Nanobody variants against a bacterial YcfA-like protein

The target is a YcfA-like protein from bacteria.

Target sequence: MPSVKKILEKIERNPKNVKFHELAKVCEHYFGLPRQRGSHLIYQTPWPGDPRVNIQNKNGMAKPYQVRKALEAIKKKEEMDDDRP

Starting nanobody, numbered sequentially along the chain: QLQLVETGGGLVKPGGSLRLSCVVSGFRVSTYSLAWVRQAPGKELEWVSSIRGYFGFTYYEDSVKGRFTISTDNAKNTLYLQMSSLKPEDTAVYYCARNKGYDFRDIDYFDHWGQGTQVTVSS

The two are predicted to dock like this:
């Protein structure tokens, strides 16, 4: 299984061409298990409001807008957790 | 109070090397994304290189790949740009900046900037 580090680097290099399962793996690492509502995975963040992490499977791919929001949230999470390895 | 201070600029001959430093206070270089941006005389700001603190991912503008190396020293809370094989086209004011955006090269989302250091590459 590719590491979260490898997957995140791939996503950052090309956020417009991201497989849904790759984004889901990274989001689960940062935010835990999602709620599933149809084709959507909804992740909880430790802050109120935006950015929110809701990703949708579109023919095996993640939507670019949702990738951008997930990347924003991941950076915010890392900055809050100032002591991450 | 966030502060970024660039040093290490100067005059160097073509083919030479120079190492820029950016000393950071108010946040950890190991946590945040940082970048080097340059502005040549009469030109727009040009993104040069970025480093993502936590994982250490590095990104380079095509014209500097293989010649420039971005790095950090976490103990000194300092960002570096090692420049080699310098060309007259590299002449610019070099800024370090913190990137709060999701895109490693989108200058519009760089929220804190240093004052810049001049690099001049001339015969």
């Amino acid at each position: 299984m590719p590491s979260v580090k490898k997957i995140l680097e791939k996503i950052e290099r090309n956020p417009k061409n991201v497989k849904f399962h790759e984004l889901a793996k990274v989001c689960e690492h940062y935010f835990g298990l999602p709620r599933q509502r149809g084709s959507h995975l909804i992740y909880q963040t430790p802050w109120p409001g935006d950015p929110r992490v809701n990703i949708q499977n579109k023919n095996g791919m993640a939507k670019p807008y949702q990738v951008r929001k997930a990347l924003e949230a991941i950076k915010k999470k890392e900055e809050m957790d100032d002591d991450r390895p | 109070q966030l502060q970024l201070v660039e040093t290490g600029g100067g005059l160097v001959k073509p083919g030479g090397s120079l190492r820029l430093s950016c000393v950071v206070s108010g946040f950890r270089v190991s946590t945040y994304s940082l970048a080097w941006v340059r502005q040549a005389p009469g030109k727009e700001l040009e993104w040069v290189s970025s480093i993502r603190g936590y994982f250490g991912f590095t990104y380079y503008e095509d014209s500097v790949k293989g010649r420039f190396t971005i790095s950090t020293d976490n103990a000194k809370n300092t960002l570096y740009l090692q420049m080699s094989s310098l060309k007259p086209e590299d002449t610019a004011v070099y800024y370090c900046a913190r990137n709060k955006g999701y895109d490693f090269r989108d200058i519009d989302y760089f929220d804190h900037w240093g004052q810049g250091t001049q690099v001049t590459v001339s015969s």

Every structure and binding outcome here comes from prediction, not measurement.

The first mutant is p.Thr31Lys/p.Tyr59His/p.Tyr102Asp. In the starting nanobody, Thr31 (CDR1) touches target Glu79 and hydrogen-bonds to Asp82, Tyr59 (CDR2) hydrogen-bonds to target Glu12 and rests on Arg13, and Tyr102 (CDR3) lies against target Arg68, Leu71 and Glu72. Incorporating these mutations is predicted to reduce affinity sharply, so the start remains the reference, meaning the best design so far. The mutant cannot be placed reliably on the target, and the loss cannot be assigned to any one mutation.

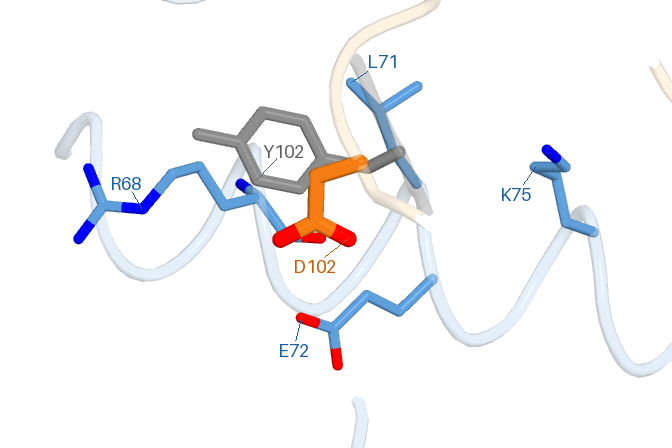
Mutation p.Tyr102Asp overlaid on the reference pose, with the old side chain gray, the new one orange, and target Arg68, Leu71, Glu72 and Lys75 blue. Dashes in these pictures mark polar contacts in a single prediction; the text goes by what most predictions agree on, which may be fewer bonds.

Mutation p.Phe57Thr replaces a CDR2 ring that covers Lys5, Leu8 and Glu9 on a target helix. Predicted binding hardly moves, and the reference stays. Thr57 reaches only target Glu9, and binder Thr58 loses its backbone hydrogen bond to target Arg13. Neighbours may compensate: binder Phe55 gains contact with target Val4 and a backbone hydrogen bond to Lys5, while binder Tyr59 meets target Glu9.

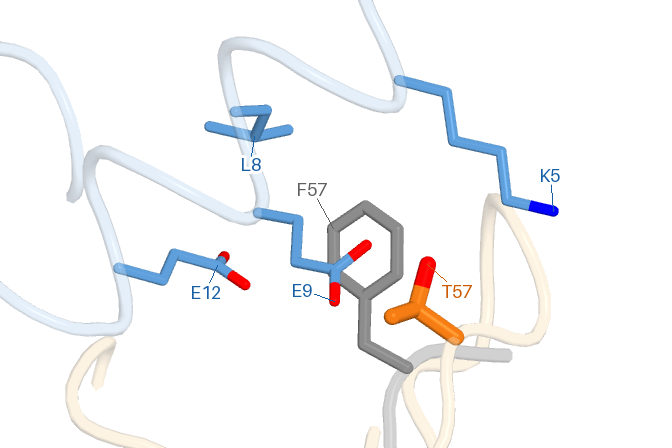
Mutation p.Phe57Thr beside target Lys5, Leu8, Glu9 and Glu12.

Mutation p.Tyr102Gln alters the CDR3 residue lying on target Arg68, Leu71 and Glu72. Against the reference, computed binding is far worse. No dependable pose emerges, which suggests that a flexible amide cannot replace a broad ring against the leucine and the aliphatic stems of its charged neighbours.

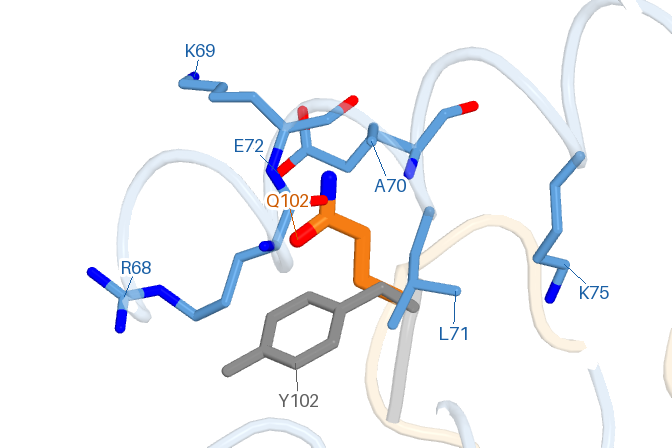
Mutation p.Tyr102Gln overlaid on the reference pose, near target Arg68, Leu71, Glu72 and Lys75.

In p.Tyr54Arg, a CDR2 tyrosine resting on target Glu78 becomes positively charged. This mutation is expected to boost affinity, and the mutant becomes the reference. Arg54 still lies along target Glu78, hydrogen-bonds to its backbone and forms a salt bridge with Asp82. A long cationic side chain probably suits this acidic stretch well enough to outweigh the lost contact between binder Tyr102 and target Glu72.

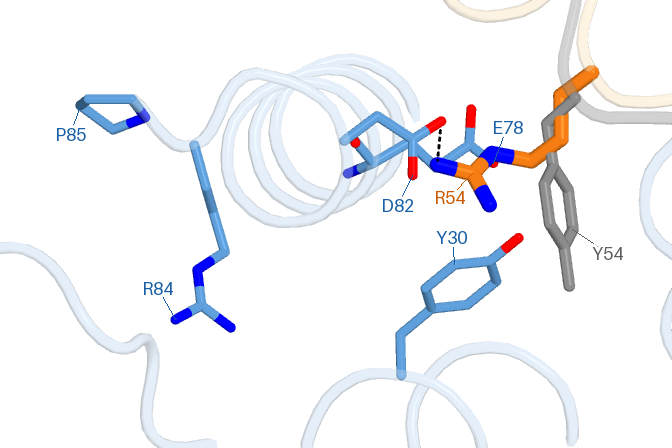
Mutation p.Tyr54Arg with target Tyr30, Glu78, Asp82 and Arg84.

Mutant p.Phe55Tyr/p.Phe57Tyr/p.Phe104Met changes three phenylalanines. In CDR2, Phe55 contacts target Lys5 and Leu8, and Phe57 now spans target Lys5, Leu8, Glu9 and Glu12. In CDR3, Phe104 grazes target Glu12 and Arg13. Together the mutations push predicted binding steeply downward. The bound arrangement is uncertain, so the contacts cannot show which mutation is responsible.

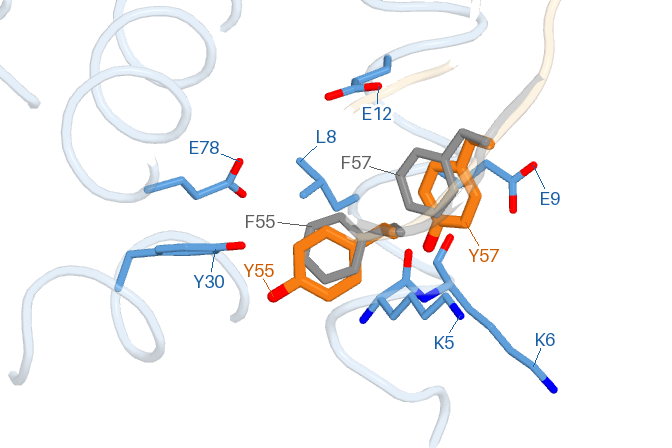
Mutations p.Phe55Tyr/p.Phe57Tyr overlaid on the reference pose, near target Lys5, Leu8, Glu9, Glu12 and Tyr30.

Mutation p.Tyr59Arg removes the CDR2 tyrosine that hydrogen-bonds to target Glu12 and leans on Arg13. Compared with the reference, modelled binding is far weaker, with no trustworthy pose. Arginine could in principle pair with the glutamate, but it gives up the ring and may be repelled by target Arg13.

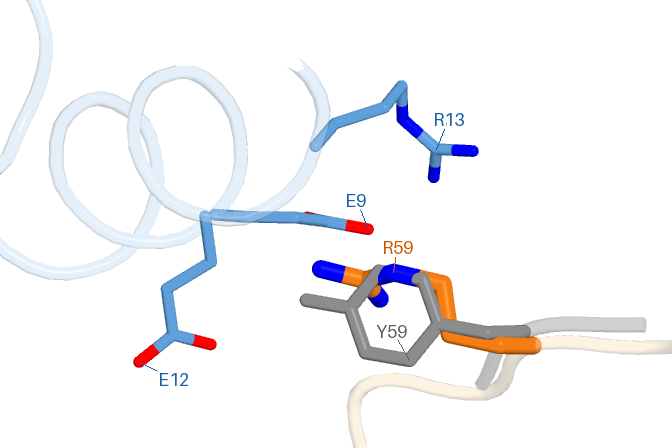
Mutation p.Tyr59Arg beside target Glu9, Glu12 and Arg13.

Mutation p.Phe55Trp enlarges the CDR2 ring that sits on target Lys5 and Leu8. Incorporating it is predicted to raise affinity, and it joins Arg54 in the reference. Trp55 keeps both contacts and adds hydrogen bonds to target Tyr30 and Glu78. The likely advantage is that indole preserves a hydrophobic face while supplying an NH donor, which phenylalanine lacks.

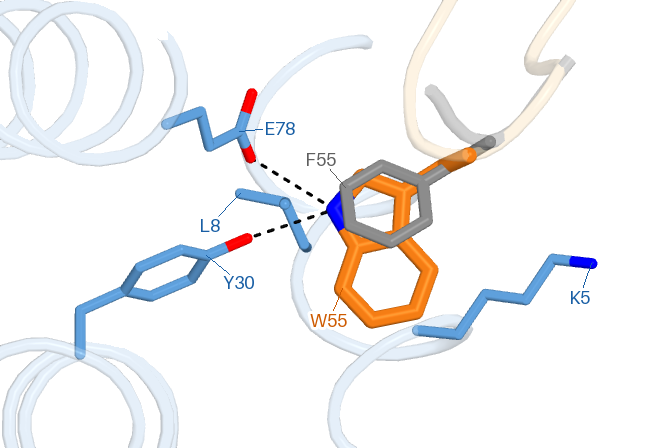
Mutation p.Phe55Trp among target Lys5, Leu8, Tyr30 and Glu78.

Made alone, p.Phe57Tyr adds a hydroxyl to the CDR2 ring spanning target Lys5, Leu8, Glu9 and Glu12. It drives computed binding far down and leaves no reliable placement. Since the smaller, polar threonine is tolerated here, extra length seems a likelier cause than polarity itself. This mutation may also contribute to the result for the three-phenylalanine mutant.

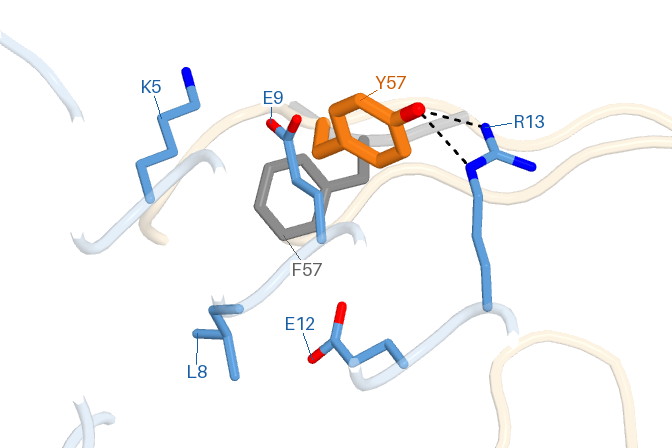
Mutation p.Phe57Tyr with target Lys5, Leu8, Glu9, Glu12 and Arg13.

Mutation p.Phe104Pro affects a CDR3 residue that only brushes target Glu12 and Arg13. Relative to the reference, predicted binding is worse. Pro104 makes no consistent contact with the target. So little direct contact is lost that the cause may lie in the loop's shape, which proline could alter by restricting the backbone.

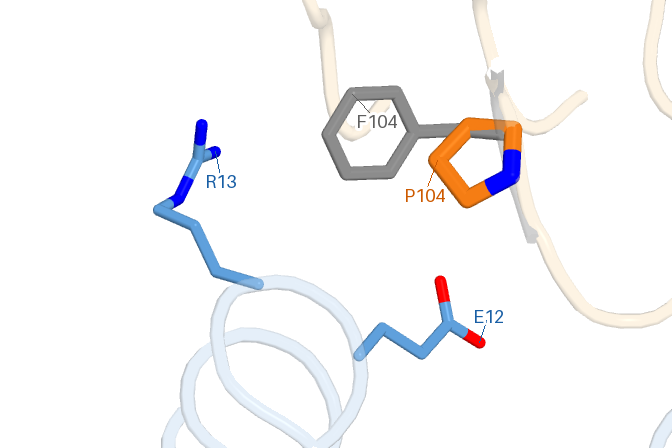
Mutation p.Phe104Pro near target Glu12 and Arg13.

Mutant p.Tyr32Ser/p.Arg54Tyr/p.Phe57Ile spans two loops. Tyr32 in CDR1 rests on target Glu79, while in CDR2 Arg54 engages target Glu78 and Asp82 and Phe57 covers target Lys5, Leu8, Glu9 and Glu12. The combination is expected to boost affinity and becomes the reference, with Trp55 retained.

Ser32 only skims target Glu79, Tyr54 lies on target Glu78 without arginine's polar bonds, and Ile57 touches target Lys5 and Glu9. Elsewhere, binder Arg28 gains contact with target Asp82, binder Arg52 reaches target Leu8, and binder Ser33 trades its hydrogen bond to target Lys75 for packing. Binder Thr31 and Trp55 lose target Glu79 and Leu8, respectively. The smaller side chains may let the loops settle differently, but no single mutation can be credited, and the result does not show that tyrosine beats arginine at position 54.

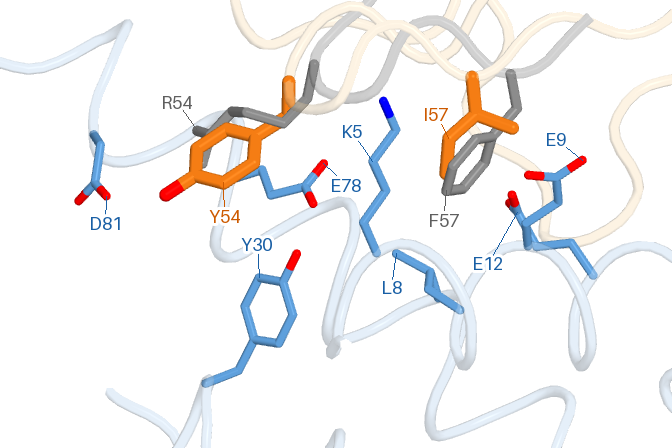
Mutations p.Arg54Tyr/p.Phe57Ile with target Lys5, Leu8, Glu9, Glu12, Tyr30 and Glu78.

Mutant p.Ser33Tyr/p.Arg52Glu/p.Tyr59Asn also involves CDR1 and CDR2. Ser33 touches target Lys75, Arg52 lies on target Leu8 and forms salt bridges with Glu12 and Glu78, and Tyr59 engages target Glu12 and Arg13. These mutations send predicted binding sharply downward, and no pose is convincing. Placing an acid between two target glutamates is a plausible cause, although the other mutations could matter as much.

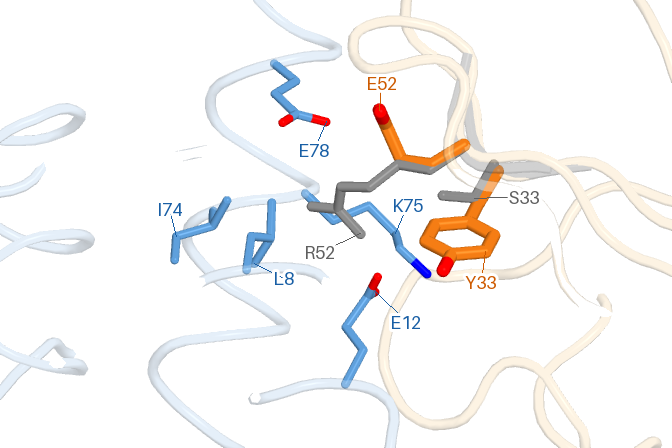
Mutations p.Ser33Tyr/p.Arg52Glu overlaid on the reference pose, near target Leu8, Glu12, Lys75 and Glu78.

Mutation p.Lys100Asn replaces the CDR3 lysine that forms a salt bridge with target Glu79. Against the reference, modelled binding is weaker. Asn100 merely grazes target Lys75, and binder Arg28 and Thr31 lose packing against target Asp82, along with Thr31's hydrogen bond. The short, neutral amide apparently lacks the reach and charge to hold this acidic stretch.

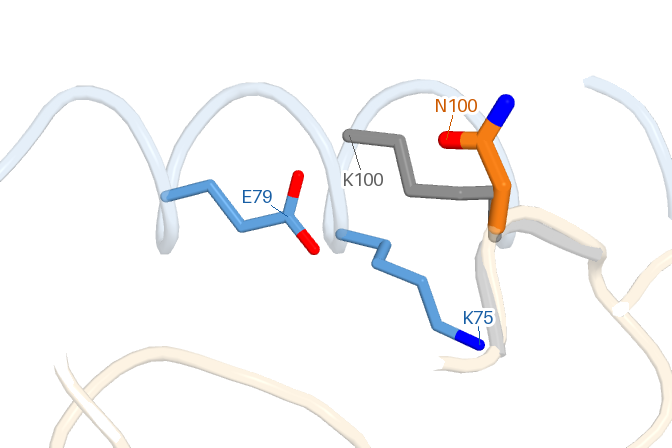
Mutation p.Lys100Asn beside target Lys75 and Glu79.

Mutation p.Lys100Gly swaps the same partner of target Glu79 for a residue with no side chain. Incorporating it is predicted to reduce affinity. Gly100 scarcely reaches target Lys75, and binder Thr31 again loses its hydrogen bond to target Asp82. Similar results from two different replacements point to the missing salt bridge and packing as the shared cause.

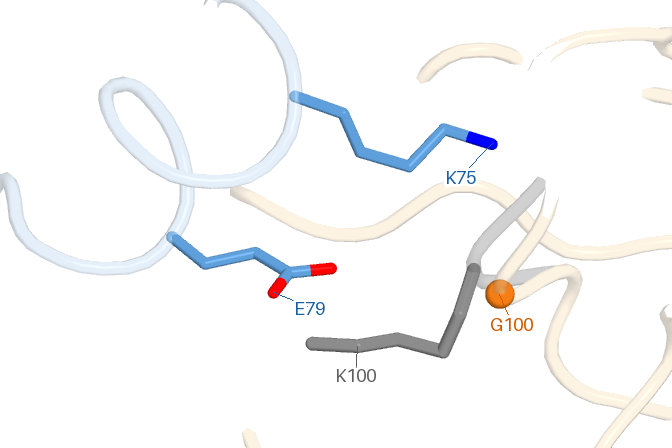
Mutation p.Lys100Gly beside target Lys75 and Glu79.

Mutation p.Ser33Asp puts an acid at the CDR1 position touching target Lys75. It pushes computed binding downward. Asp33 does form a salt bridge with that lysine, but it also sits near target Glu78, and repulsion may outweigh the gain. Binder Thr31 also loses its hydrogen bond to target Asp82, and binder Tyr59 its packing against target Glu12.

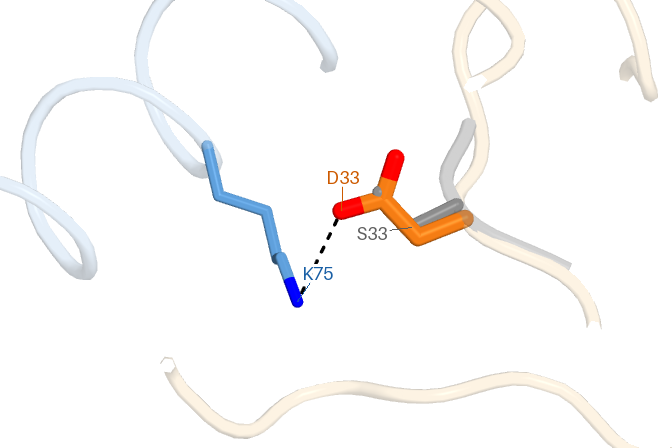
Mutation p.Ser33Asp next to target Lys75.

Mutation p.Arg52Lys changes the CDR2 residue that bridges target Glu12 and Glu78, touches Leu8 and lies near the like-charged Lys75. Compared with the reference, predicted binding is far worse. Lys52 keeps the same partners, so its own contacts do not explain the drop. Nearby, binder Asn99 loses its backbone hydrogen bond to target Lys75, and binder Tyr59 its packing against target Glu12. Binder Ser33 switches back to hydrogen bonding with target Lys75, and binder Tyr54 gains target Tyr30 and Arg84. Arginine's broad guanidinium group may set a geometry that lysine cannot reproduce.

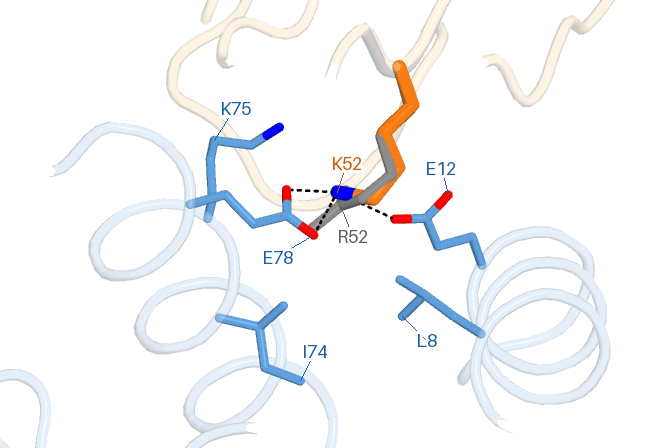
Mutation p.Arg52Lys among target Leu8, Glu12, Ile74, Lys75 and Glu78.

Mutation p.Phe27Lys adds a charge at a CDR1 position in faint contact with target Asp82. It is expected to leave affinity about the same and is not carried forward. Binder Lys27 and Arg98 both form salt bridges with target Glu79, and binder Arg52 meets target Lys75. Binder Thr31 gains target Glu78 but loses its hydrogen bond to Asp82. That loss and the cost of desolvating the charges may cancel the gains.

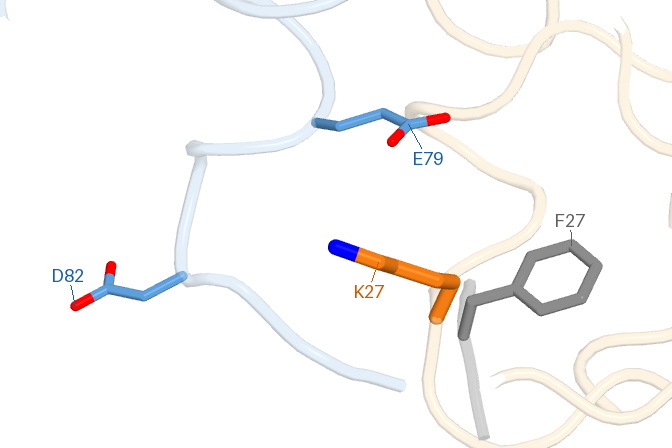
Mutation p.Phe27Lys near target Glu79 and Asp82.

The best design overall is p.Tyr32Ser/p.Phe55Trp/p.Phe57Ile, with position 54 back at its original tyrosine. Its predicted binding is far better than that of the start, and its interface is modelled with moderate confidence.

Final sequence: QLQLVETGGGLVKPGGSLRLSCVVSGFRVSTSSLAWVRQAPGKELEWVSSIRGYWGITYYEDSVKGRFTISTDNAKNTLYLQMSSLKPEDTAVYYCARNKGYDFRDIDYFDHWGQGTQVTVSS

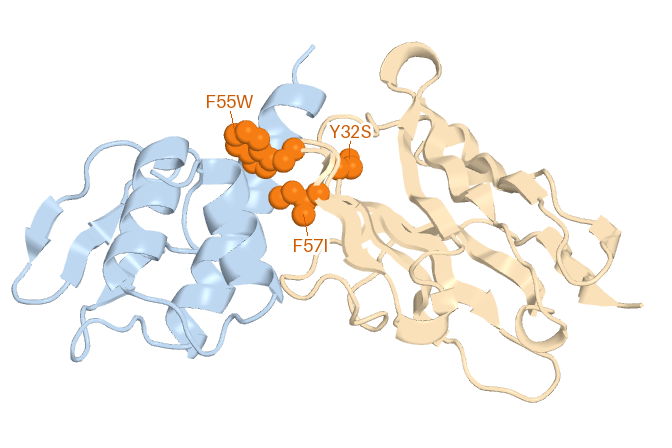
The whole final complex, with the target pale blue, the binder pale orange and the side chains of p.Tyr32Ser/p.Phe55Trp/p.Phe57Ile as orange spheres.

The predictions favor a binder that meets this target's helices with well-placed positive charges and aromatic faces. They call for arginine specifically at position 52, between target Glu12 and Glu78, and for Lys100 against target Glu79. The preferred rings are Tyr59 at target Glu12 and Arg13, Tyr102 on target Arg68 and Leu71, and Trp55, which in the final model lies on target Val4 and Lys5 and hydrogen-bonds to Tyr30. In support, binder Arg28 and Thr31 hold target Asp82, and the backbone of binder Asn99 and Gly101 holds target Lys75. Position 57 accepts phenylalanine, threonine or, in combination, isoleucine. Position 54 takes tyrosine or arginine, with arginine favored in the only isolated comparison.

The predictions argue against tyrosine at binder position 57, arginine at 59, glutamine at 102, proline at 104, aspartate at 33, lysine at 52 and short neutral residues at 100. They also suggest that an added salt bridge is not enough by itself, since its value appears to depend on the neighbouring charges and on the contacts it displaces.